User: What is the target, and where does the antibody sit on it?

Advisor: It is a DUF3253 domain-containing protein from Asticcacaulis. The site is mostly helical, with hydrophobic residues beside glutamates. Every structure and binding verdict here comes from computation rather than experiment.

User: These are the sequences, each chain numbered sequentially.
Target: MANPVEELIVELLTELGDKETLSPNQVAKTINAENWRRQLPQVRAAIGQLVEAGRIEVVRKGKVVAFDGIRGIWRIRLAGAA
Starting Fv, our first reference: VH: QVQLTESGPGLVAPSQSLSITCTVSGFSFTNQPSHWVRQPPGKGLEWLVVIDANGKKAYNSALKSRLSISKDNSKSQVFLKMNSLQTDDTAMYYCARGFSMKYWGQGTTLTVSS VL: DIELTQSPATLSVTPGDSVSLSCRASQSIMAFLHWYQQKSHESPRLLIKYASRRLSGIPSRFSGSGSGTDFTLSINSVETEDFGMYFCQQTISSPSTFGGGTKLEIK

Predicted starting complex, target first:
Amino acid sequence: MANPVEELIVELLTELGDKETLSPNQVAKTINAENWRRQLPQVRAAIGQLVEAGRIEVVRKGKVVAFDGIRGIWRIRLAGAA
Amino acid sequence: QVQLTESGPGLVAPSQSLSITCTVSGFSFTNQPSHWVRQPPGKGLEWLVVIDANGKKAYNSALKSRLSISKDNSKSQVFLKMNSLQTDDTAMYYCARGFSMKYWGQGTTLTVSS
Amino acid sequence: DIELTQSPATLSVTPGDSVSLSCRASQSIMAFLHWYQQKSHESPRLLIKYASRRLSGIPSRFSGSGSGTDFTLSINSVETEDFGMYFCQQTISSPSTFGGGTKLEIK
Repeated sequence: MANPVEELIVELLTELGDKETLSPNQVAKTINAENWRRQLPQVRAAIGQLVEAGRIEVVRKGKVVAFDGIRGIWRIRLAGAA
Repeated sequence: QVQLTESGPGLVAPSQSLSITCTVSGFSFTNQPSHWVRQPPGKGLEWLVVIDANGKKAYNSALKSRLSISKDNSKSQVFLKMNSLQTDDTAMYYCARGFSMKYWGQGTTLTVSS
Repeated sequence: DIELTQSPATLSVTPGDSVSLSCRASQSIMAFLHWYQQKSHESPRLLIKYASRRLSGIPSRFSGSGSGTDFTLSINSVETEDFGMYFCQQTISSPSTFGGGTKLEIK
């Protein structure tokens, strides 16, 4: 895996465990706590790649939802969690 | 409880090749990248090469022409080969695992001497 | 290649002192900077990942800060078990690189 933000996301989710979720904001704050909002585009892009690869899934209110076009509050977790 | 154990030849003559094996026990062998790092006596750490879960590789640019890395998922082993050894390749060789290299082996010493 | 410069090369301190170790990157690495401790005759031990995230089991007297090019590892009230070498590592770009290390030694 060549993208460091994708690696960060997978490492953080692996540390949390299969059923635990992570917000995009938490990823962005790890990259740069002061300017985390400016990191959100690259975080979102990395999430998109990981979803497309089947590595992670997007959840809202405990349910897996589509990433494409998503708005509002959502979180991510490792794919295959029950 | 991930454990990593390096095994290698110990002493090698100049111009020969090094082959070292890292044996990994515990879960998540196939999901984590594996790295090789060396440390000459009394000196700092030098990152050599990584193989990720998908088999993609990246190399220390100064050493790329002499290094190869491979793995065997069925045996939970990662292999390092280094060609054209010289005396300044004498070092402790470590395998490490993880994106942030949380897990390290004990290392294996390579001495390159006539 | 991204060069990491650690300073000072050696810190001589008395147990109970507080110290700061510097790591400076030749270009921005955001927060993709990790700190390791290595005691004599041991393998490196990861202390802090992503500039400031302390691993579980690492004493709270260790902390990391910084982003971009300038990073600091702080040890509050050094204990005798803390003496040894400290290395920083960047993982933002290939090849990954380590700093040259800082030796923390007893005065």
What touches what?

Advisor: I label binder residues VH or VL; the rest are the target's. VL F32 lies against P4, V5, L8 and I31. VH F99 rests on E7 and E11, VH S100 and VL Y50 hydrogen-bond to E11, and VL K49 and R53 form salt bridges with the glutamate patch at E11 and E15.

User: Predict how VH D to Y at position 52 and S to F at position 100 affect complex formation.

Advisor: It is predicted to be strongly disfavoured. VH D52 only brushes M1, but VH S100 makes a hydrogen bond to E11 that a phenyl ring cannot. The mutant has no reliable pose, so the cause is uncertain.

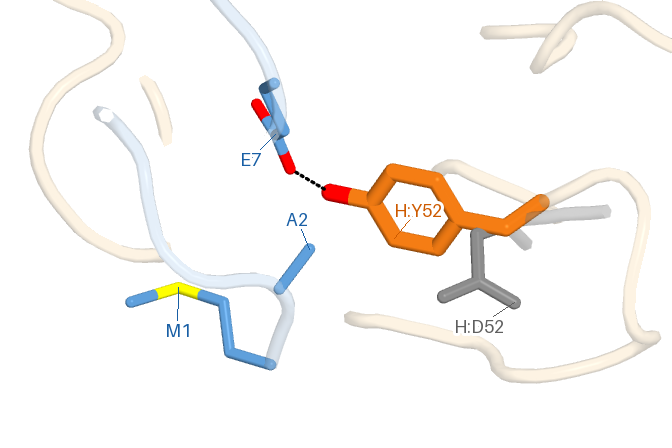
VH D to Y at position 52 near target M1, A2 and E7, with the old side chain gray, the new one orange and the target blue. Throughout, dashed lines are the polar contacts of just the one model drawn; the text counts only contacts that most of the models share.

User: Do VH P to Q at position 33 and VL I to F at position 92 make a better binder?

Advisor: Yes, by prediction, and this becomes the reference. In CDR-L3, VL F92 packs against P4, which isoleucine only grazed; aromatic rings often suit proline. VH Q33 just reaches M1 and E7. VH F99 gains contact with P4 and a backbone hydrogen bond to E11, although VL R53 loses its E15 salt bridge and VH D52 now sits near the like-charged E7.

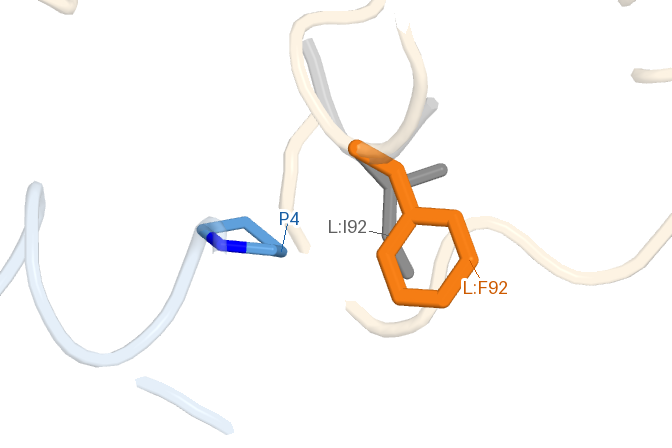
VL I to F at position 92 beside target P4.

User: Do VH S to V at position 100 and VL R to K at position 53 tend to improve or spoil binding?

Advisor: They are predicted to spoil it. VH V100 touches E11 without serine's hydrogen bonds, and the VH F99 backbone bond goes too. VL K53 rests on T30, where arginine made a hydrogen bond. Trading polar bonds for simple contact probably explains the decline.

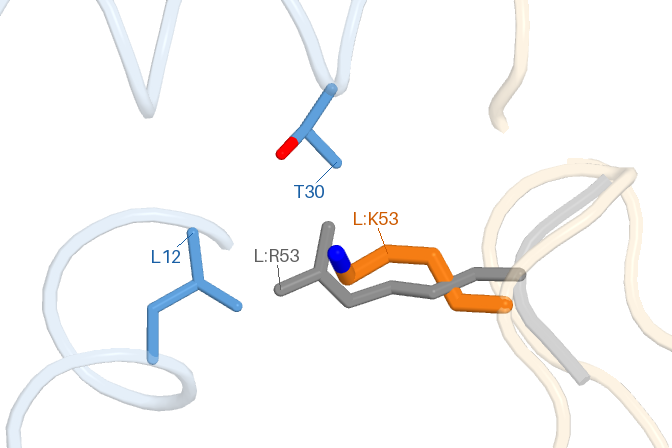
VL R to K at position 53 with target L12 and T30.

User: With VH A to V at position 58 and VL F to S at position 32, is the mutant stronger or weaker than the reference?

Advisor: Much weaker, as modelled, with no dependable pose. VH A58 touches M1, while VL F32 covers P4, V5 and L8. A small polar serine would probably leave that hydrophobic patch exposed, though valine may contribute.

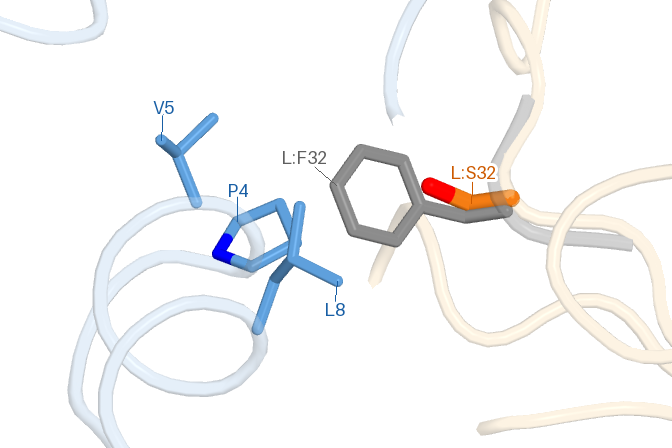
VL F to S at position 32, overlaid on the reference pose, with target P4, V5 and L8.

User: If the reference acquires VL F to E at position 32 and Y to H at position 50, which way does binding move?

Advisor: Sharply downward, the prediction says, and no convincing pose emerges. Glutamate would put a charge on the hydrophobic patch. Histidine is shorter than VL Y50, which lies on L8 and T30 while hydrogen-bonding to E11.

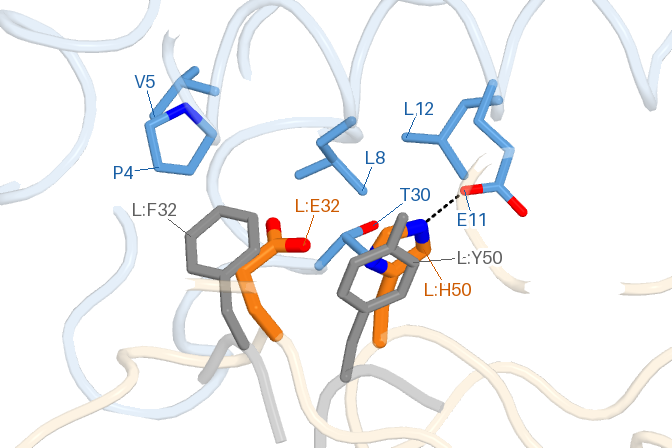
VL Y to H at position 50 and F to E at position 32 among target P4, V5, L8, E11, L12 and T30.

User: What do VH G to I at position 98 and VL R to H at position 53 do to complex formation?

Advisor: It is predicted to be disfavoured. VH I98 presses on E11, which glycine hardly touched, and the backbone hydrogen bonds from VH F99 and S100 disappear, perhaps because the bulk disturbs CDR-H3. VL H53 contacts T30 but loses the hydrogen bond.

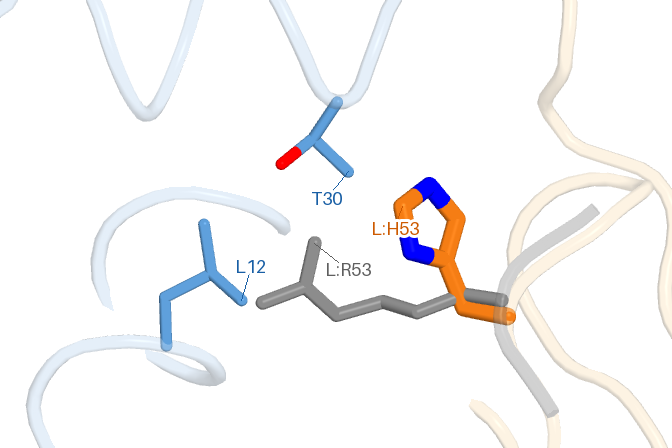
VL R to H at position 53 with target L12 and T30.

User: Is the binder better with VH N to T at position 31 and S to Y at position 100?

Advisor: No, it is predicted to be far worse. VH position 31 stays at the fringe, near V10 and T14. VH Y100 lies against E11 and hydrogen-bonds to E15 instead. E11 also loses its bonds to VL K49 and Y50, suggesting that the ring disrupts the polar network around it.

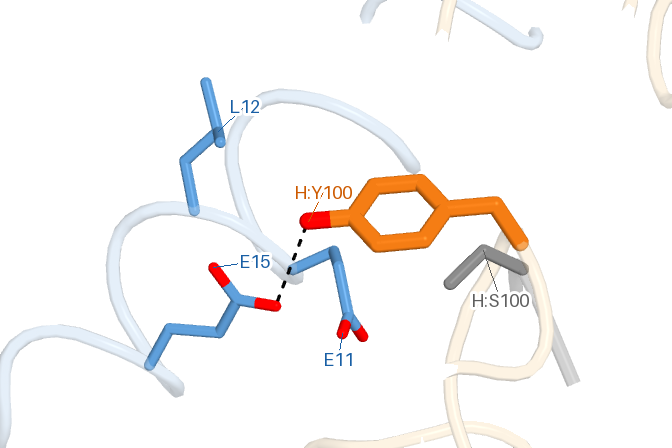
VH S to Y at position 100 with target E11, L12 and E15.

User: Take VH Q to Y at position 32, D to N at position 52 and N to V at position 54, plus VL M to Y at position 30. Do they improve or spoil binding?

Advisor: They are predicted to improve it, giving a new reference. VH N52 removes the negative charge beside E7 and hydrogen-bonds to it, as VH Q33 now does. VH Y32 and V54 turn glancing contacts into packing on T14 and R55, respectively, and VL Y30 keeps the I31 contact. VL K49 loses its E11 salt bridge. Relieving repulsion plausibly helps, but no mutation is tested alone.

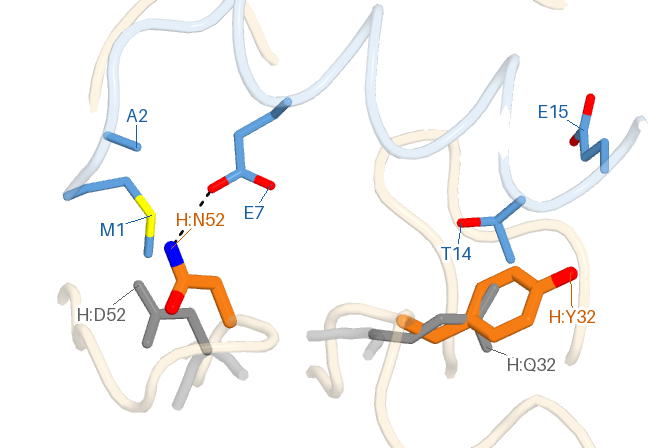
VH D to N at position 52 and Q to Y at position 32 with target M1, A2, E7, T14 and E15.

User: Stronger or weaker with VL A to S at position 31 and T to N at position 91?

Advisor: Stronger, as computed, so both mutations join the reference. VL S31 keeps alanine's backbone-to-backbone hydrogen bond with I31, and its hydroxyl also bonds to that residue's backbone. VL position 91 only skims P4 either way, making serine the likelier contributor.

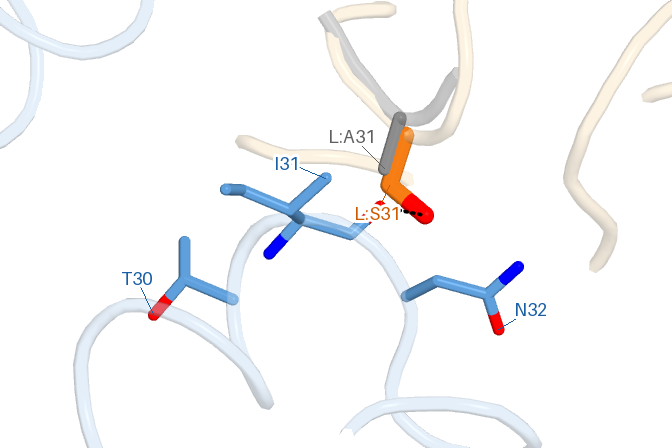
VL A to S at position 31 with target T30, I31 and N32.

User: Where does binding go with VH Y to L at position 32 and VL Y to K at position 50?

Advisor: Most likely steeply downward, with no trustworthy pose predicted. The mutant gives up the rings on T14 and on L8 and T30. Lysine could in principle pair with E11, but offers no flat surface for packing.

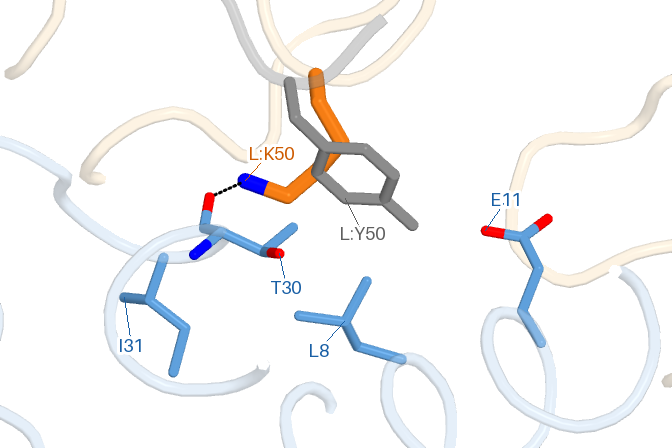
VL Y to K at position 50 with target L8, E11, T30 and I31.

User: Predict complex formation with VH S to M at position 28, V to I at position 54 and S to R at position 100, plus VL Y to T at position 50.

Advisor: It is predicted to be heavily disfavoured. VH position 28 stays off the interface, and VH I54 still meets R55. VH R100 gains L8 contact and an E11 salt bridge, but VL T50 touches I31 in place of tyrosine's L8, T30 and E11. The new charge pair apparently cannot rescue this combination.

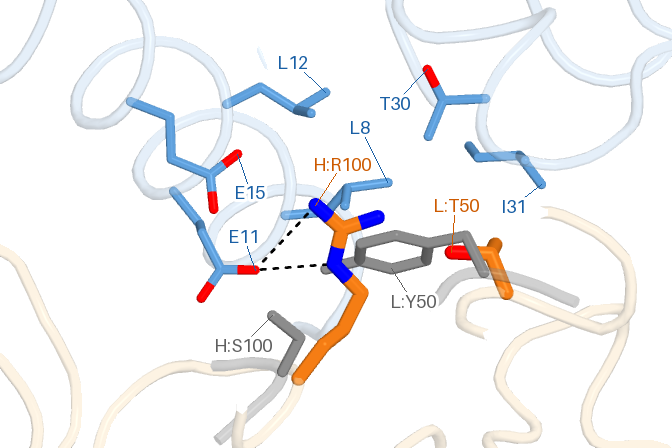
VH S to R at position 100 and VL Y to T at position 50 with target L8, E11, L12, E15, T30 and I31.

User: Do VH A to L at position 53 and S to D at position 100, with VL Y to F at position 50 and N to D at position 91, make a better binder?

Advisor: No, a much worse one by prediction, lacking a credible pose. VH D100 would face E11 with a like charge, and VL F50 lacks the hydroxyl that bonds to it. VH A53 and VL N91 make only faint contact with R55 and P4, respectively, so their replacements are harder to judge.

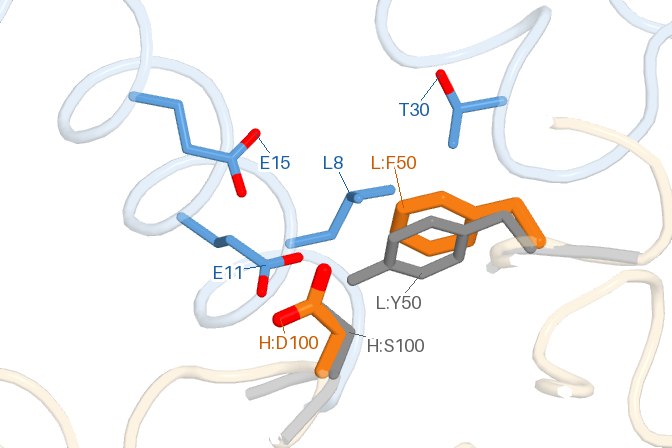
VL Y to F at position 50 and VH S to D at position 100, overlaid on the reference pose, with target L8, E11, E15 and T30.

User: Do VH K to R at position 56 and VL Y to L at position 50 help or harm binding?

Advisor: They are expected to harm it. VL L50 retains L8 but loses T30 and the E11 hydrogen bond, so hydrophobicity seems to do only part of tyrosine's job. VH R56 merely brushes M1 and A2, whereas lysine packs on M1.

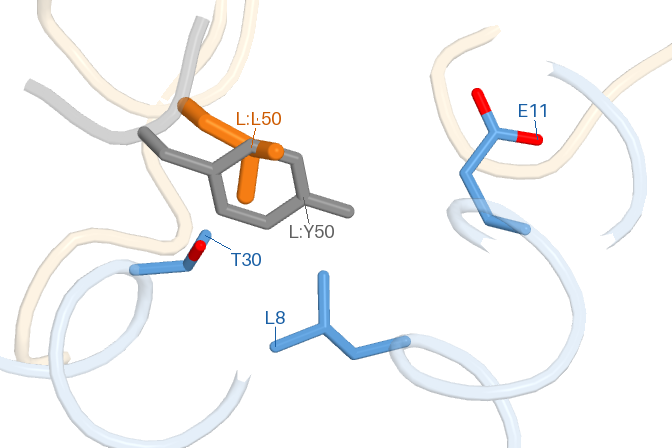
VL Y to L at position 50 with target L8, E11 and T30.

User: Is a mutant with VH S to N at position 100 and VL S to I at position 31 stronger or weaker?

Advisor: Far weaker, as predicted. VH N100 still hydrogen-bonds to E11 but loses the backbone bond. VL I31 touches L8 and no longer bonds to the target's I31. VH contacts with T14 and E7 also drop away, suggesting a shifted fit that regained salt bridges do not offset.

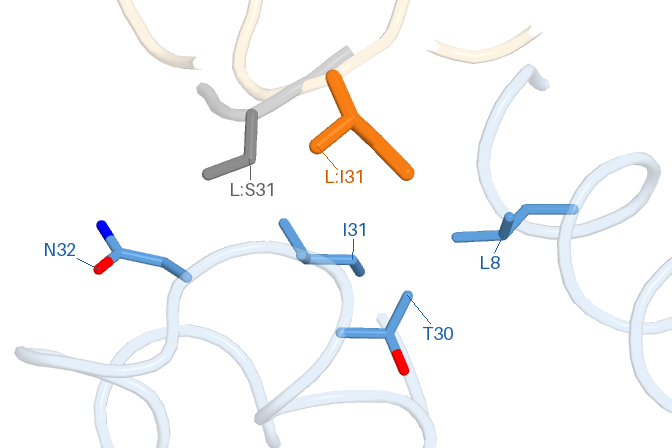
VL S to I at position 31 with target L8, T30, I31 and N32.

User: Which direction does binding take with VH S to H at position 100 and VL S to Y at position 31?

Advisor: Well downward in the prediction, with no reliable pose. Rings replace small serines that bond closely to E11 and the I31 backbone, so crowding is a plausible cause.

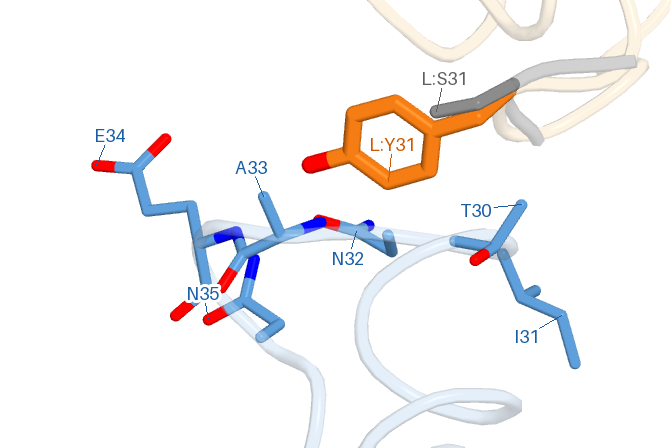
VL S to Y at position 31, overlaid on the reference pose, with target T30 through N35.

User: How does complex formation respond to VH S to F at position 100 and VL Y to N at position 50?

Advisor: It is predicted to be strongly disfavoured. VH F100 packs on L8 and E11, while VL N50 scarcely reaches L8 and T30. Neither hydrogen-bonds to E11, probably leaving its charge poorly satisfied, and VL R53 loses its bond to T30.

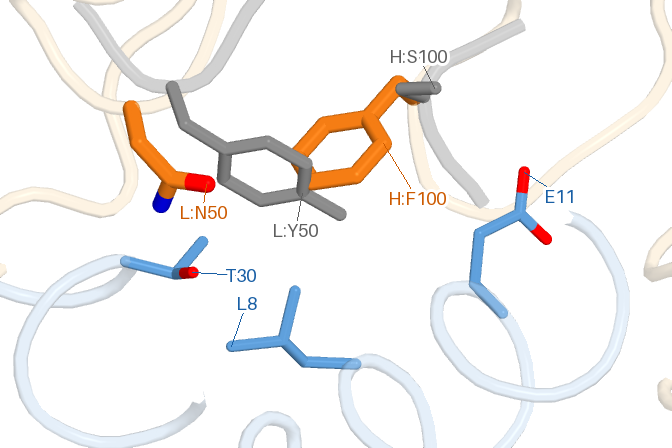
VL Y to N at position 50 and VH S to F at position 100 with target L8, E11 and T30.

User: Which design comes out best?

Advisor: The reference carrying VH Y32, Q33, N52 and V54 with VL Y30, S31, N91 and F92. It is predicted to bind far better than the start, with a confidently modelled interface.
Its sequence: VH: QVQLTESGPGLVAPSQSLSITCTVSGFSFTNYQSHWVRQPPGKGLEWLVVINAVGKKAYNSALKSRLSISKDNSKSQVFLKMNSLQTDDTAMYYCARGFSMKYWGQGTTLTVSS VL: DIELTQSPATLSVTPGDSVSLSCRASQSIYSFLHWYQQKSHESPRLLIKYASRRLSGIPSRFSGSGSGTDFTLSINSVETEDFGMYFCQQNFSSPSTFGGGTKLEIK

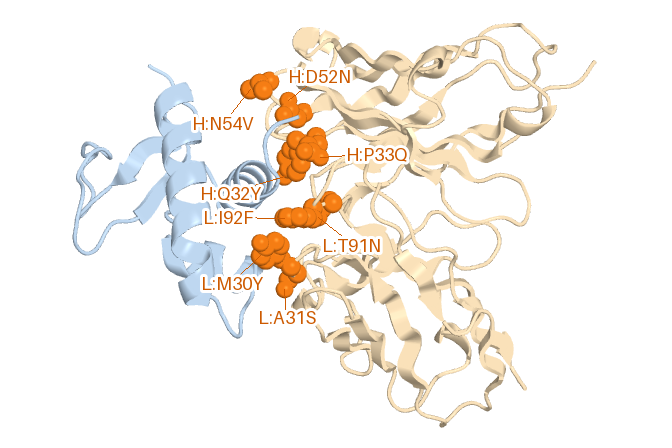
The whole complex, with the target pale blue, the binder pale orange and side chains that differ from the start as orange spheres.

User: What does this target want from a binder?

Advisor: The predictions favour aromatic cover over P4, L8 and I31, shared among VL F32, Y30 and F92 and VH F99. Around E11 they favour well-placed hydrogen bonds from small VH S100 and from VL Y50, whose ring also covers L8 and T30. Neutral amides at VH positions 33 and 52 suit E7, VL S31 suits the I31 backbone, and VL R53 bonds to T30. At the edges, VH Y32 and V54 pack on T14 and R55.

They argue against acids facing E7 or E11, bulk at VH positions 98 and 100 or VL position 31, and replacing VL F32 or Y50. Every mutant that changes VH S100 or VL Y50 fares worse, but mutations always come in groups, so each single-position preference remains an inference.